The target is a SnoaL-like domain-containing protein from Bacteroidota. The site is a largely hydrophobic stretch of helix and loop near its C-terminus, and the binder is a 63-residue helical miniprotein.

Target sequence: MPDNKAIIEKFYTSFQQLDAGGMNSCYSEDIVFSDPVFMILKGDEVRAMWAMLCTTAKSFSLSFSDIELLDEEYVTCKWQAVYVFSKTGHKVTNNVKAYMRIIDGKITEHSDAFRLSTWIGQALGWKGVLFGWTGLVKKKVQRTARESLLKYMEVNGE

Starting binder: DNYEDNVSEETLKILMELAKVLLKNGVSKSRAKLIIKYVVREAKGDPEKARRLADEAKEPARQ

Predicted structure:
């Protein structure tokens, strides 16, 4: 039986090193990912997202803890990323809980949970603090993130 | 963070102007956020009411 804890450790150790290849090697071909910013991504979209984030990361550090094997397939982990958001220069500390499903030694489903308004308040300055709780600002952040990913994939995909 | 609100683009512009005034006058971000949320709640999706409430909040006696 694959050691599912070791798979999670490899994923986040790779993330600490900004090694998107190492992170993506933990995924199945048909990986489904979700978080509050990108919503739902699948397959090559997920692999491109990690590549983009690792390429654009600034002053990045990550810690992870509390790896919990809920059963033979489901794992949770807590992690914290500290970085400078490159578009605004603001420091972000993001506390995330990851939920992952692992089948035959590969992650097939991955959800990252964090409060979007908290992230916006850190990343976008006073406008984020005062208005990041509104639906309009949240939707704009989500659209901008998806547009950035699509542009990244155009440049780096053939 | 998954609830919907009734802040329109017109209302958001009004509240951005209010926020700039409050911050320029030394109101903390925490207090400005509370004032803005109050205006949103009391305007009940009506941008004209939001404008009146925002104008009232800009007065020194209300800061």
């Amino acid at each position: 039986m694959p050691d599912n804890k070791a798979i999670i450790e490899k994923f986040y150790t790779s993330f600490q090193q900004l090694d998107a290849g190492g992170m993506n090697s933990c995924y199945s071909e048909d990986i489904v990912f979700s978080d509050p910013v990108f919503m739902i991504l699948k397959g090559d979209e997920v692999r491109a997202m990690w590549a983009m984030l690792c390429t654009t990361a600034k002053s990045f550090s990550l810690s992870f803890s509390d790896i919990e094997l809920l059963d033979e397939e489901y794992v949770t982990c807590k992690w914290q990323a500290v970085y400078v958001f490159s578009k605004t220069g603001h420091k972000v500390t993001n506390n995330v809980k990851a939920y992952m499903r692992i089948i035959d030694g590969k992650i097939t489903e991955h959800s990252d949970a964090f409060r979007l308004s908290t992230w916006i308040g850190q990343a976008l300055g006073w406008k984020g603090v005062l208005f990041g709780w509104t639906g309009l600002v949240k939707k704009k952040v989500q659209r901008t993130a998806r547009e950035s990913l699509l542009k990244y994939m155009e440049v780096n995909g053939e | 963070d998954n609830y919907e609100d009734n802040v329109s683009e017109e209302t958001l512009k009004i509240l951005m102007e209010l926020a700039k005034v409050l911050l320029k006058n030394g109101v903390s971000k925490s207090r400005a956020k509370l004032i803005i949320k109050y205006v949103v709640r009391e305007a009940k999706g009506d941008p004209e009411k939001a404008r009146r409430l925002a104008d009232e909040a800009k007065e020194p006696a209300r800061q």

The binder's first two helices meet the target's W126, L130, F131, W133 and L136. Throughout, residues numbered above 100 are the target's and the rest are the binder's. Each mutant is compared with the parent, the best design so far. All structures and effects here are computed predictions, untested in the lab.

What does E59→K do in helix 3? Predicted affinity increases, and this mutant becomes the parent. Neither side chain stays in touch with the target, so the contacts don't explain why the charge reversal helps.

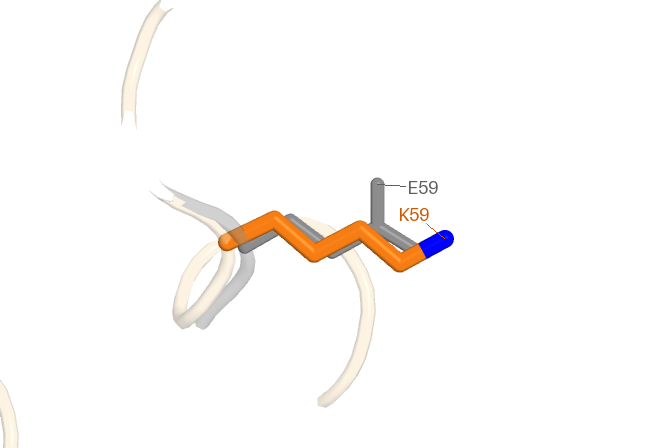
E59→K, with the old side chain gray and the new one orange; target residues, blue in close-ups, are too distant to appear here. These views use one predicted model apiece and draw its polar contacts as dashes; the text counts only contacts that most of the models share.

How about T11→I in helix 1? The predicted effect is positive, and the swap is kept. Position 11 has no lasting target contact either way, but Y3 and E4 now lie against W133, and E4 forms a backbone hydrogen bond with G135. The benefit may be indirect.

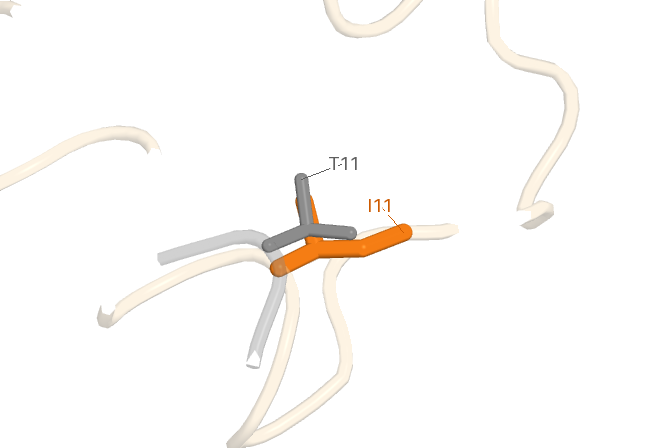
T11→I, with no target residue near enough to draw.

What happens with A19→M in helix 1? Predicted affinity is far lower. The parent's alanine sits against F131, while the mutant cannot be placed reliably on the target. Methionine probably needs more room than this spot offers.

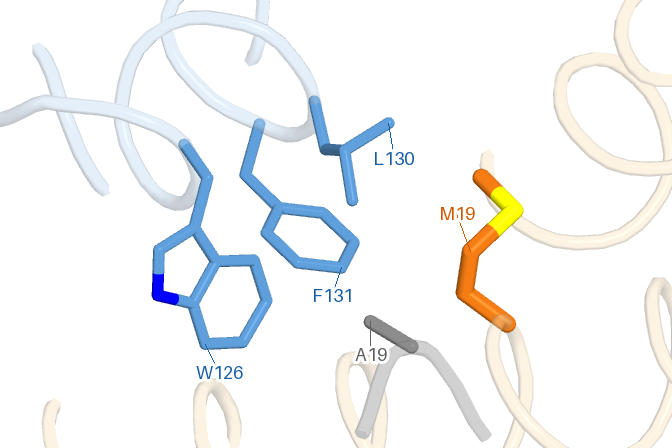
A19→M beside target W126, L130 and F131.

Does L12→F in helix 1 make a difference? Predicted affinity is about the same, so leucine stays. Phenylalanine keeps the contacts with F131 and L136 and also reaches V137, but Y3 leaves W133, and E4 loses its hydrogen bond to G135 and salt bridge to K138. The gain and losses may cancel.

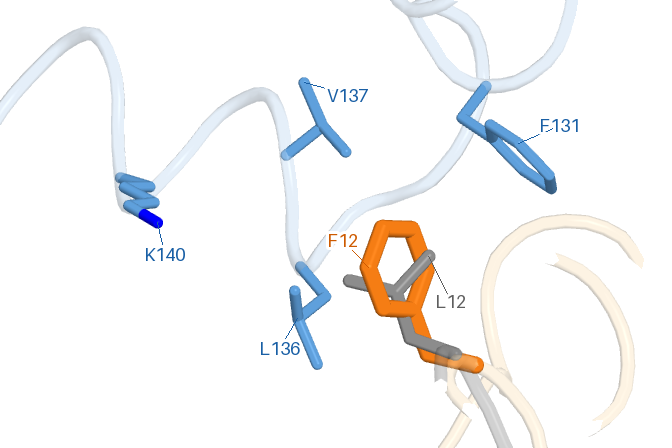
L12→F with target F131, L136, V137 and K140.

What comes of K20→E + K29→I + K33→L + P60→A, spread over all three helices? This mutant is predicted to bind more tightly and becomes the parent. Where K29 touched W126, I29 also covers V129 and L130. L33 keeps the lysine's contact with L130 but not W133, position 20 stays on W126, and position 60 remains off the interface.

Near the N-terminus, D5 takes over hydrogen bonding to G135 from E4, and V7 replaces Y3 and E4 against W133. Trading lysines for hydrophobic side chains plausibly suits this greasy patch, though no single swap can take the credit.

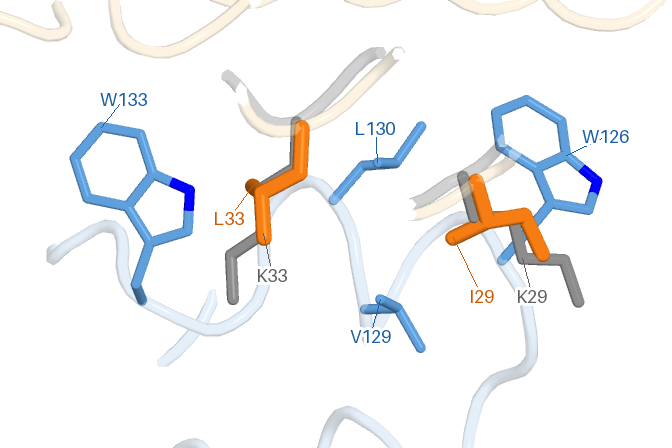
K29→I + K33→L with target W126, V129, L130 and W133.

What does I36→V do in helix 2? It is predicted to diminish binding, and the parent stands. Isoleucine spans L130 and F131, whereas valine, one carbon smaller, reaches only F131. That extra reach appears to matter.

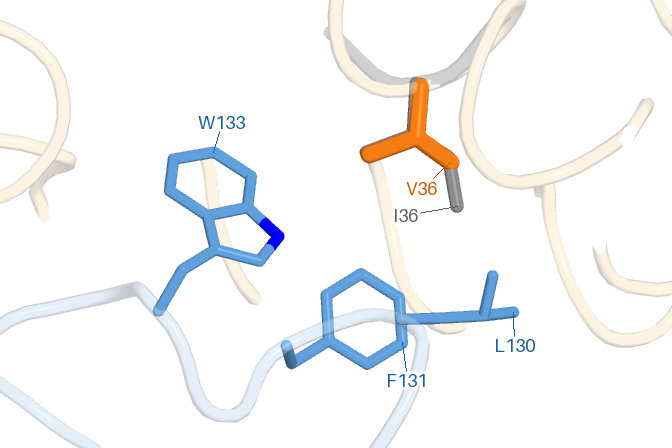
I36→V near target L130, F131 and W133.

And A19→Q, back in helix 1? The predicted effect is strongly negative. With glutamine replacing the methyl group against F131, no convincing complex emerges. Polar glutamine and hydrophobic methionine fare alike, which points to size as the problem.

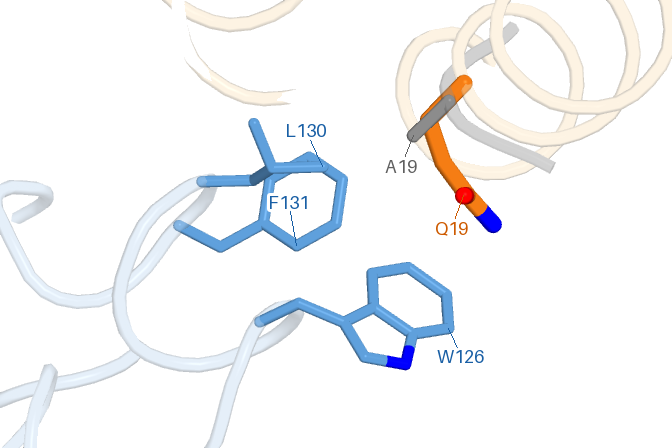
A19→Q beside target W126, L130 and F131.

How does D5→E + L12→V + E20→D + I36→V fare? Predicted affinity decreases sharply. E5 still hydrogen bonds to G135, through its backbone, but the shortened residues all give ground: V12 loses F131, D20 leaves W126, and V36 only grazes the target. The contacts of E9 with L136, M16 with K127 and I29 with W126 also go. Conservative swaps can apparently add up to a much looser fit.

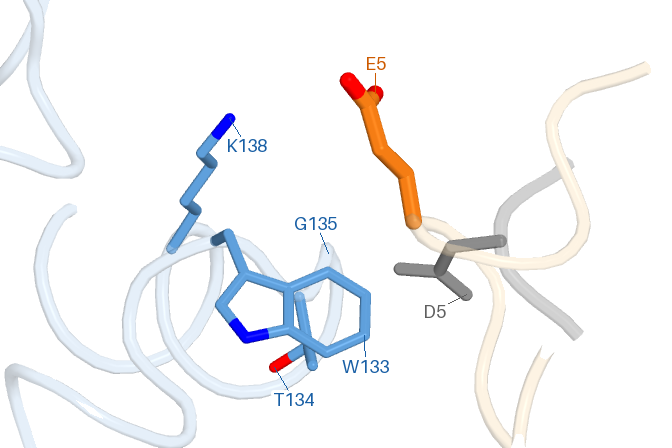
D5→E with target W133, T134, G135 and K138.

What about L12→K + E20→L + L33→K + I36→L, across the first two helices? The mutant is predicted to bind far more weakly, and its position on the target is uncertain. In the parent, L12 meets F131 and L136, so a lysine there may bury a charge among hydrophobic groups. The other swaps, facing W126, L130 and F131, could also contribute.

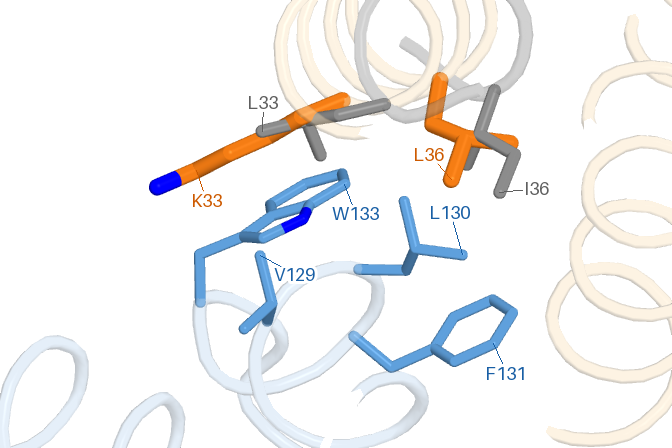
L33→K + I36→L with target V129, L130, F131 and W133.

Does D5→N matter in the N-terminal loop? Predicted affinity is lower. Aspartate hydrogen bonds to the backbone of G135, while asparagine merely brushes G135 and K139, and E20 slips off W126. The charged carboxylate may be the better partner for that backbone.

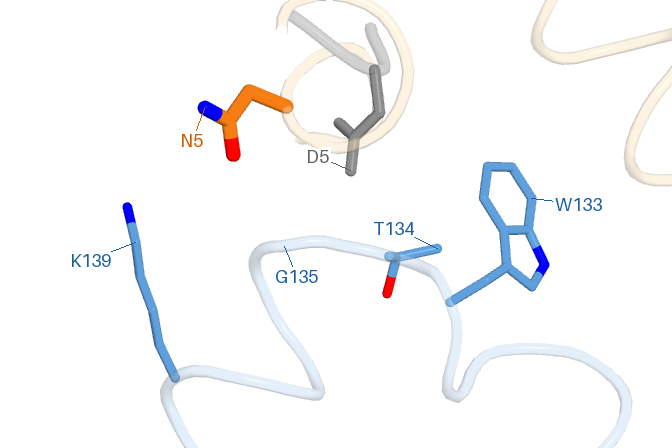
D5→N near target W133, T134, G135 and K139.

What follows from I36→R in helix 2? Predicted affinity decreases steeply, with no dependable bound structure. Isoleucine lay against L130 and F131, which probably offer a long, charged arginine nothing to offset the loss of surrounding water.

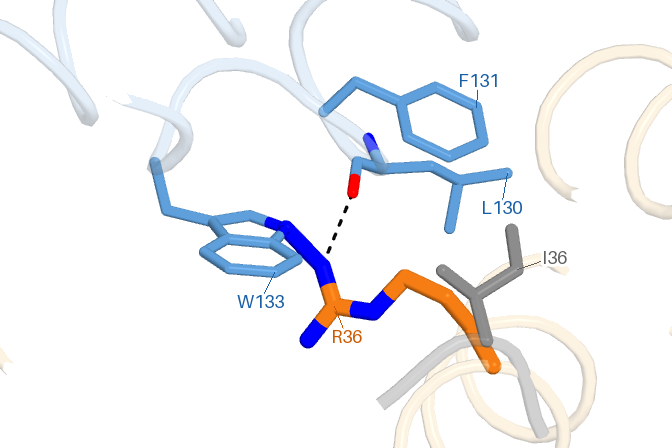
I36→R near target L130, F131 and W133.

How does D5→G + L12→I + L33→A + K37→Q play out? It is predicted to diminish binding greatly, and the mutant finds no clear seat on the target. The original residues engaged G135, F131 and L136, L130, and W133, respectively. A floppier loop and thinner packing are plausible causes, but cannot be separated here.

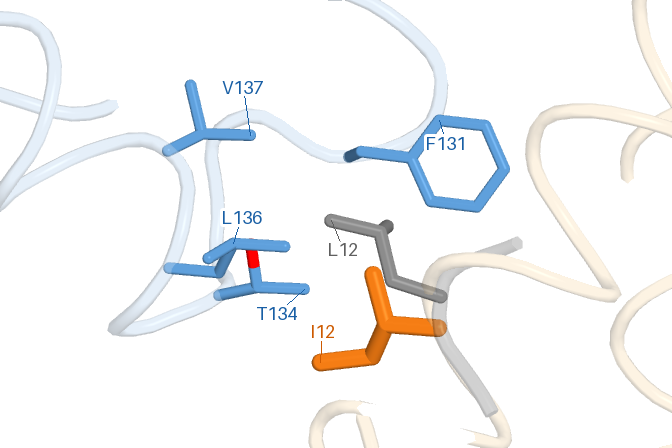
L12→I with target F131, T134, L136 and V137.

What does L12→N do alone? Predicted affinity is much lower. Asparagine keeps the contact with L136 but loses F131. V7 also leaves W133 and I29 leaves W126, while D5 picks up T134 and M16 picks up W126. Since phenylalanine was tolerated, position 12 seems to need a hydrophobic side chain big enough to reach F131.

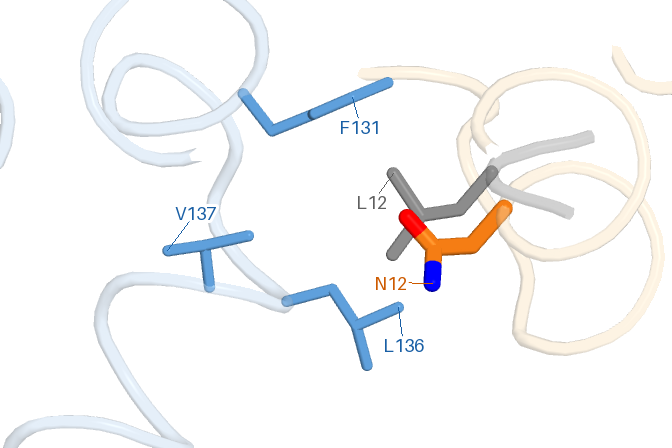
L12→N beside target F131, L136 and V137.

What is the effect of S8→W + L23→W + A32→F + L33→V? The predicted effect is strongly negative, and no trustworthy complex results. S8, in the loop, only skimmed L136, but L23 rested on W126, and A32 and L33 on L130. Large rings may crowd surfaces that already met closely.

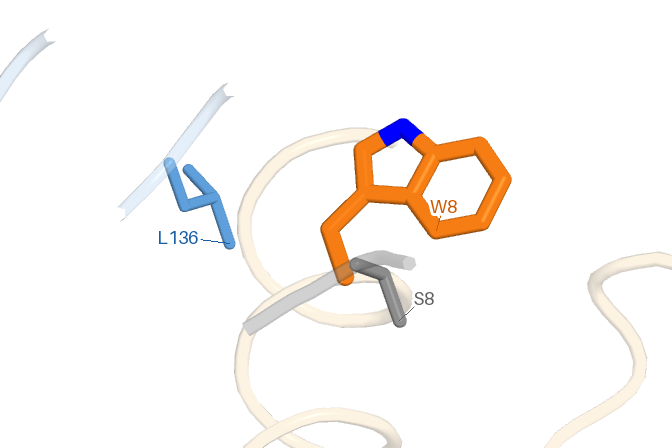
S8→W near target L136, with the mutant overlaid on the parent's pose.

Where does D5→N + L15→V + A19→V + E20→I lead? This mutant is predicted to bind much more weakly, with its placement unresolved. L15 and A19 both touched F131, and E20 touched W126. Their β-branched replacements may distort that fit or destabilize helix 1, and D5→N was already unfavorable alone.

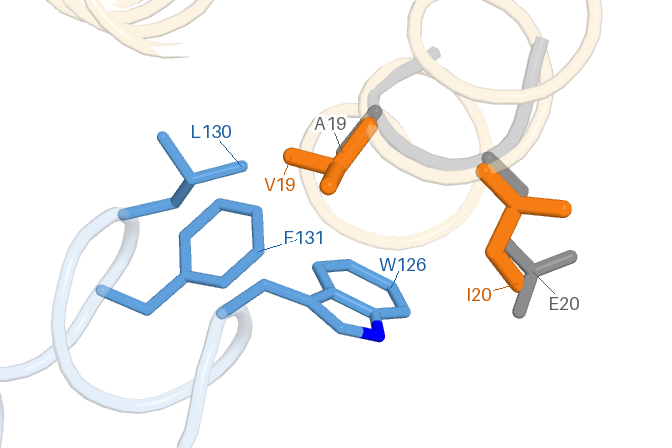
A19→V + E20→I with target W126, L130 and F131, overlaid on the parent's pose.

How about K13→E + L23→M + L33→K + I36→V? Predicted affinity decreases. Position 13 stays off the interface, M23 still meets W126, and K33 still meets L130. V36 again loses L130, as it did alone, which may be enough to explain the result.

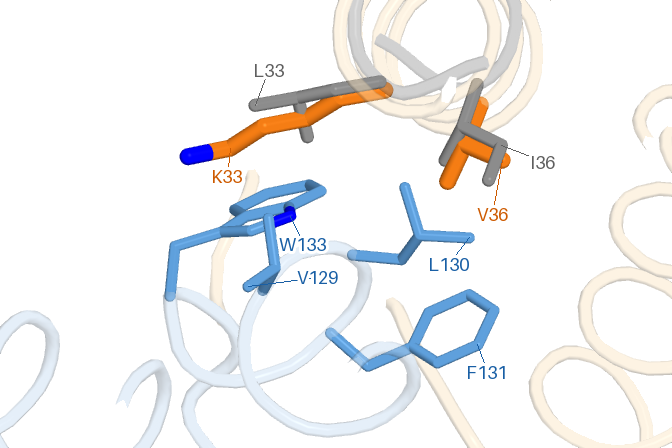
L33→K + I36→V with target V129, L130, F131 and W133.

What happens with S8→T + I11→L + E17→S + L33→K? The predicted effect is negative. Position 8 still skims L136, positions 11 and 17 make no lasting target contact, and K33 keeps L130. D1 even gains a salt bridge to K138 and a hydrogen bond to the backbone of L116. The contacts don't explain the drop, though a charge beside L130 might play a part.

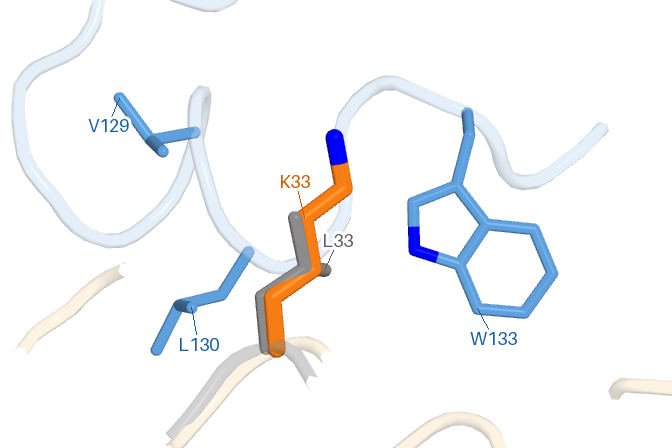
L33→K near target V129, L130 and W133.

The best design overall carries T11→I + K20→E + K29→I + K33→L + E59→K + P60→A. Its predicted affinity is far higher than the starting binder's, and its interface is modelled with confidence.

Final binder: DNYEDNVSEEILKILMELAEVLLKNGVSISRALLIIKYVVREAKGDPEKARRLADEAKKAARQ

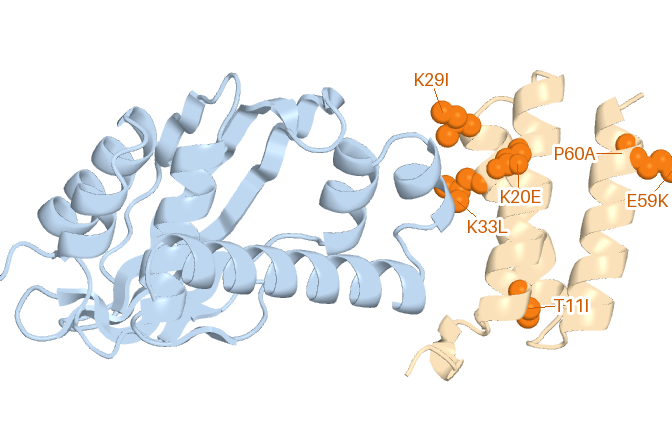
The final complex, with the target pale blue, the binder pale orange and the side chains that differ from the start as orange spheres.

For this target, the predictions favor a closely fitted hydrophobic face. Binder L12, L15, M16, A19 and I36 surround the target's F131, with leucine or phenylalanine working at 12, a small alanine preferred at 19, and isoleucine at 36 also reaching L130. Hydrophobic I29 and L33, favored as part of a group of swaps, join A32 against L130. Around this core, E20, L23 and I29 meet W126, V7, K37 and V40 meet W133, and aspartate at 5 hydrogen bonds to the backbone of G135.

The predictions argue against enlarging position 19, putting a small polar residue at 12, shortening or charging 36, and trading the aspartate at 5 for asparagine. They also favor I11 and K59, so positions with no steady target contact are worth exploring too.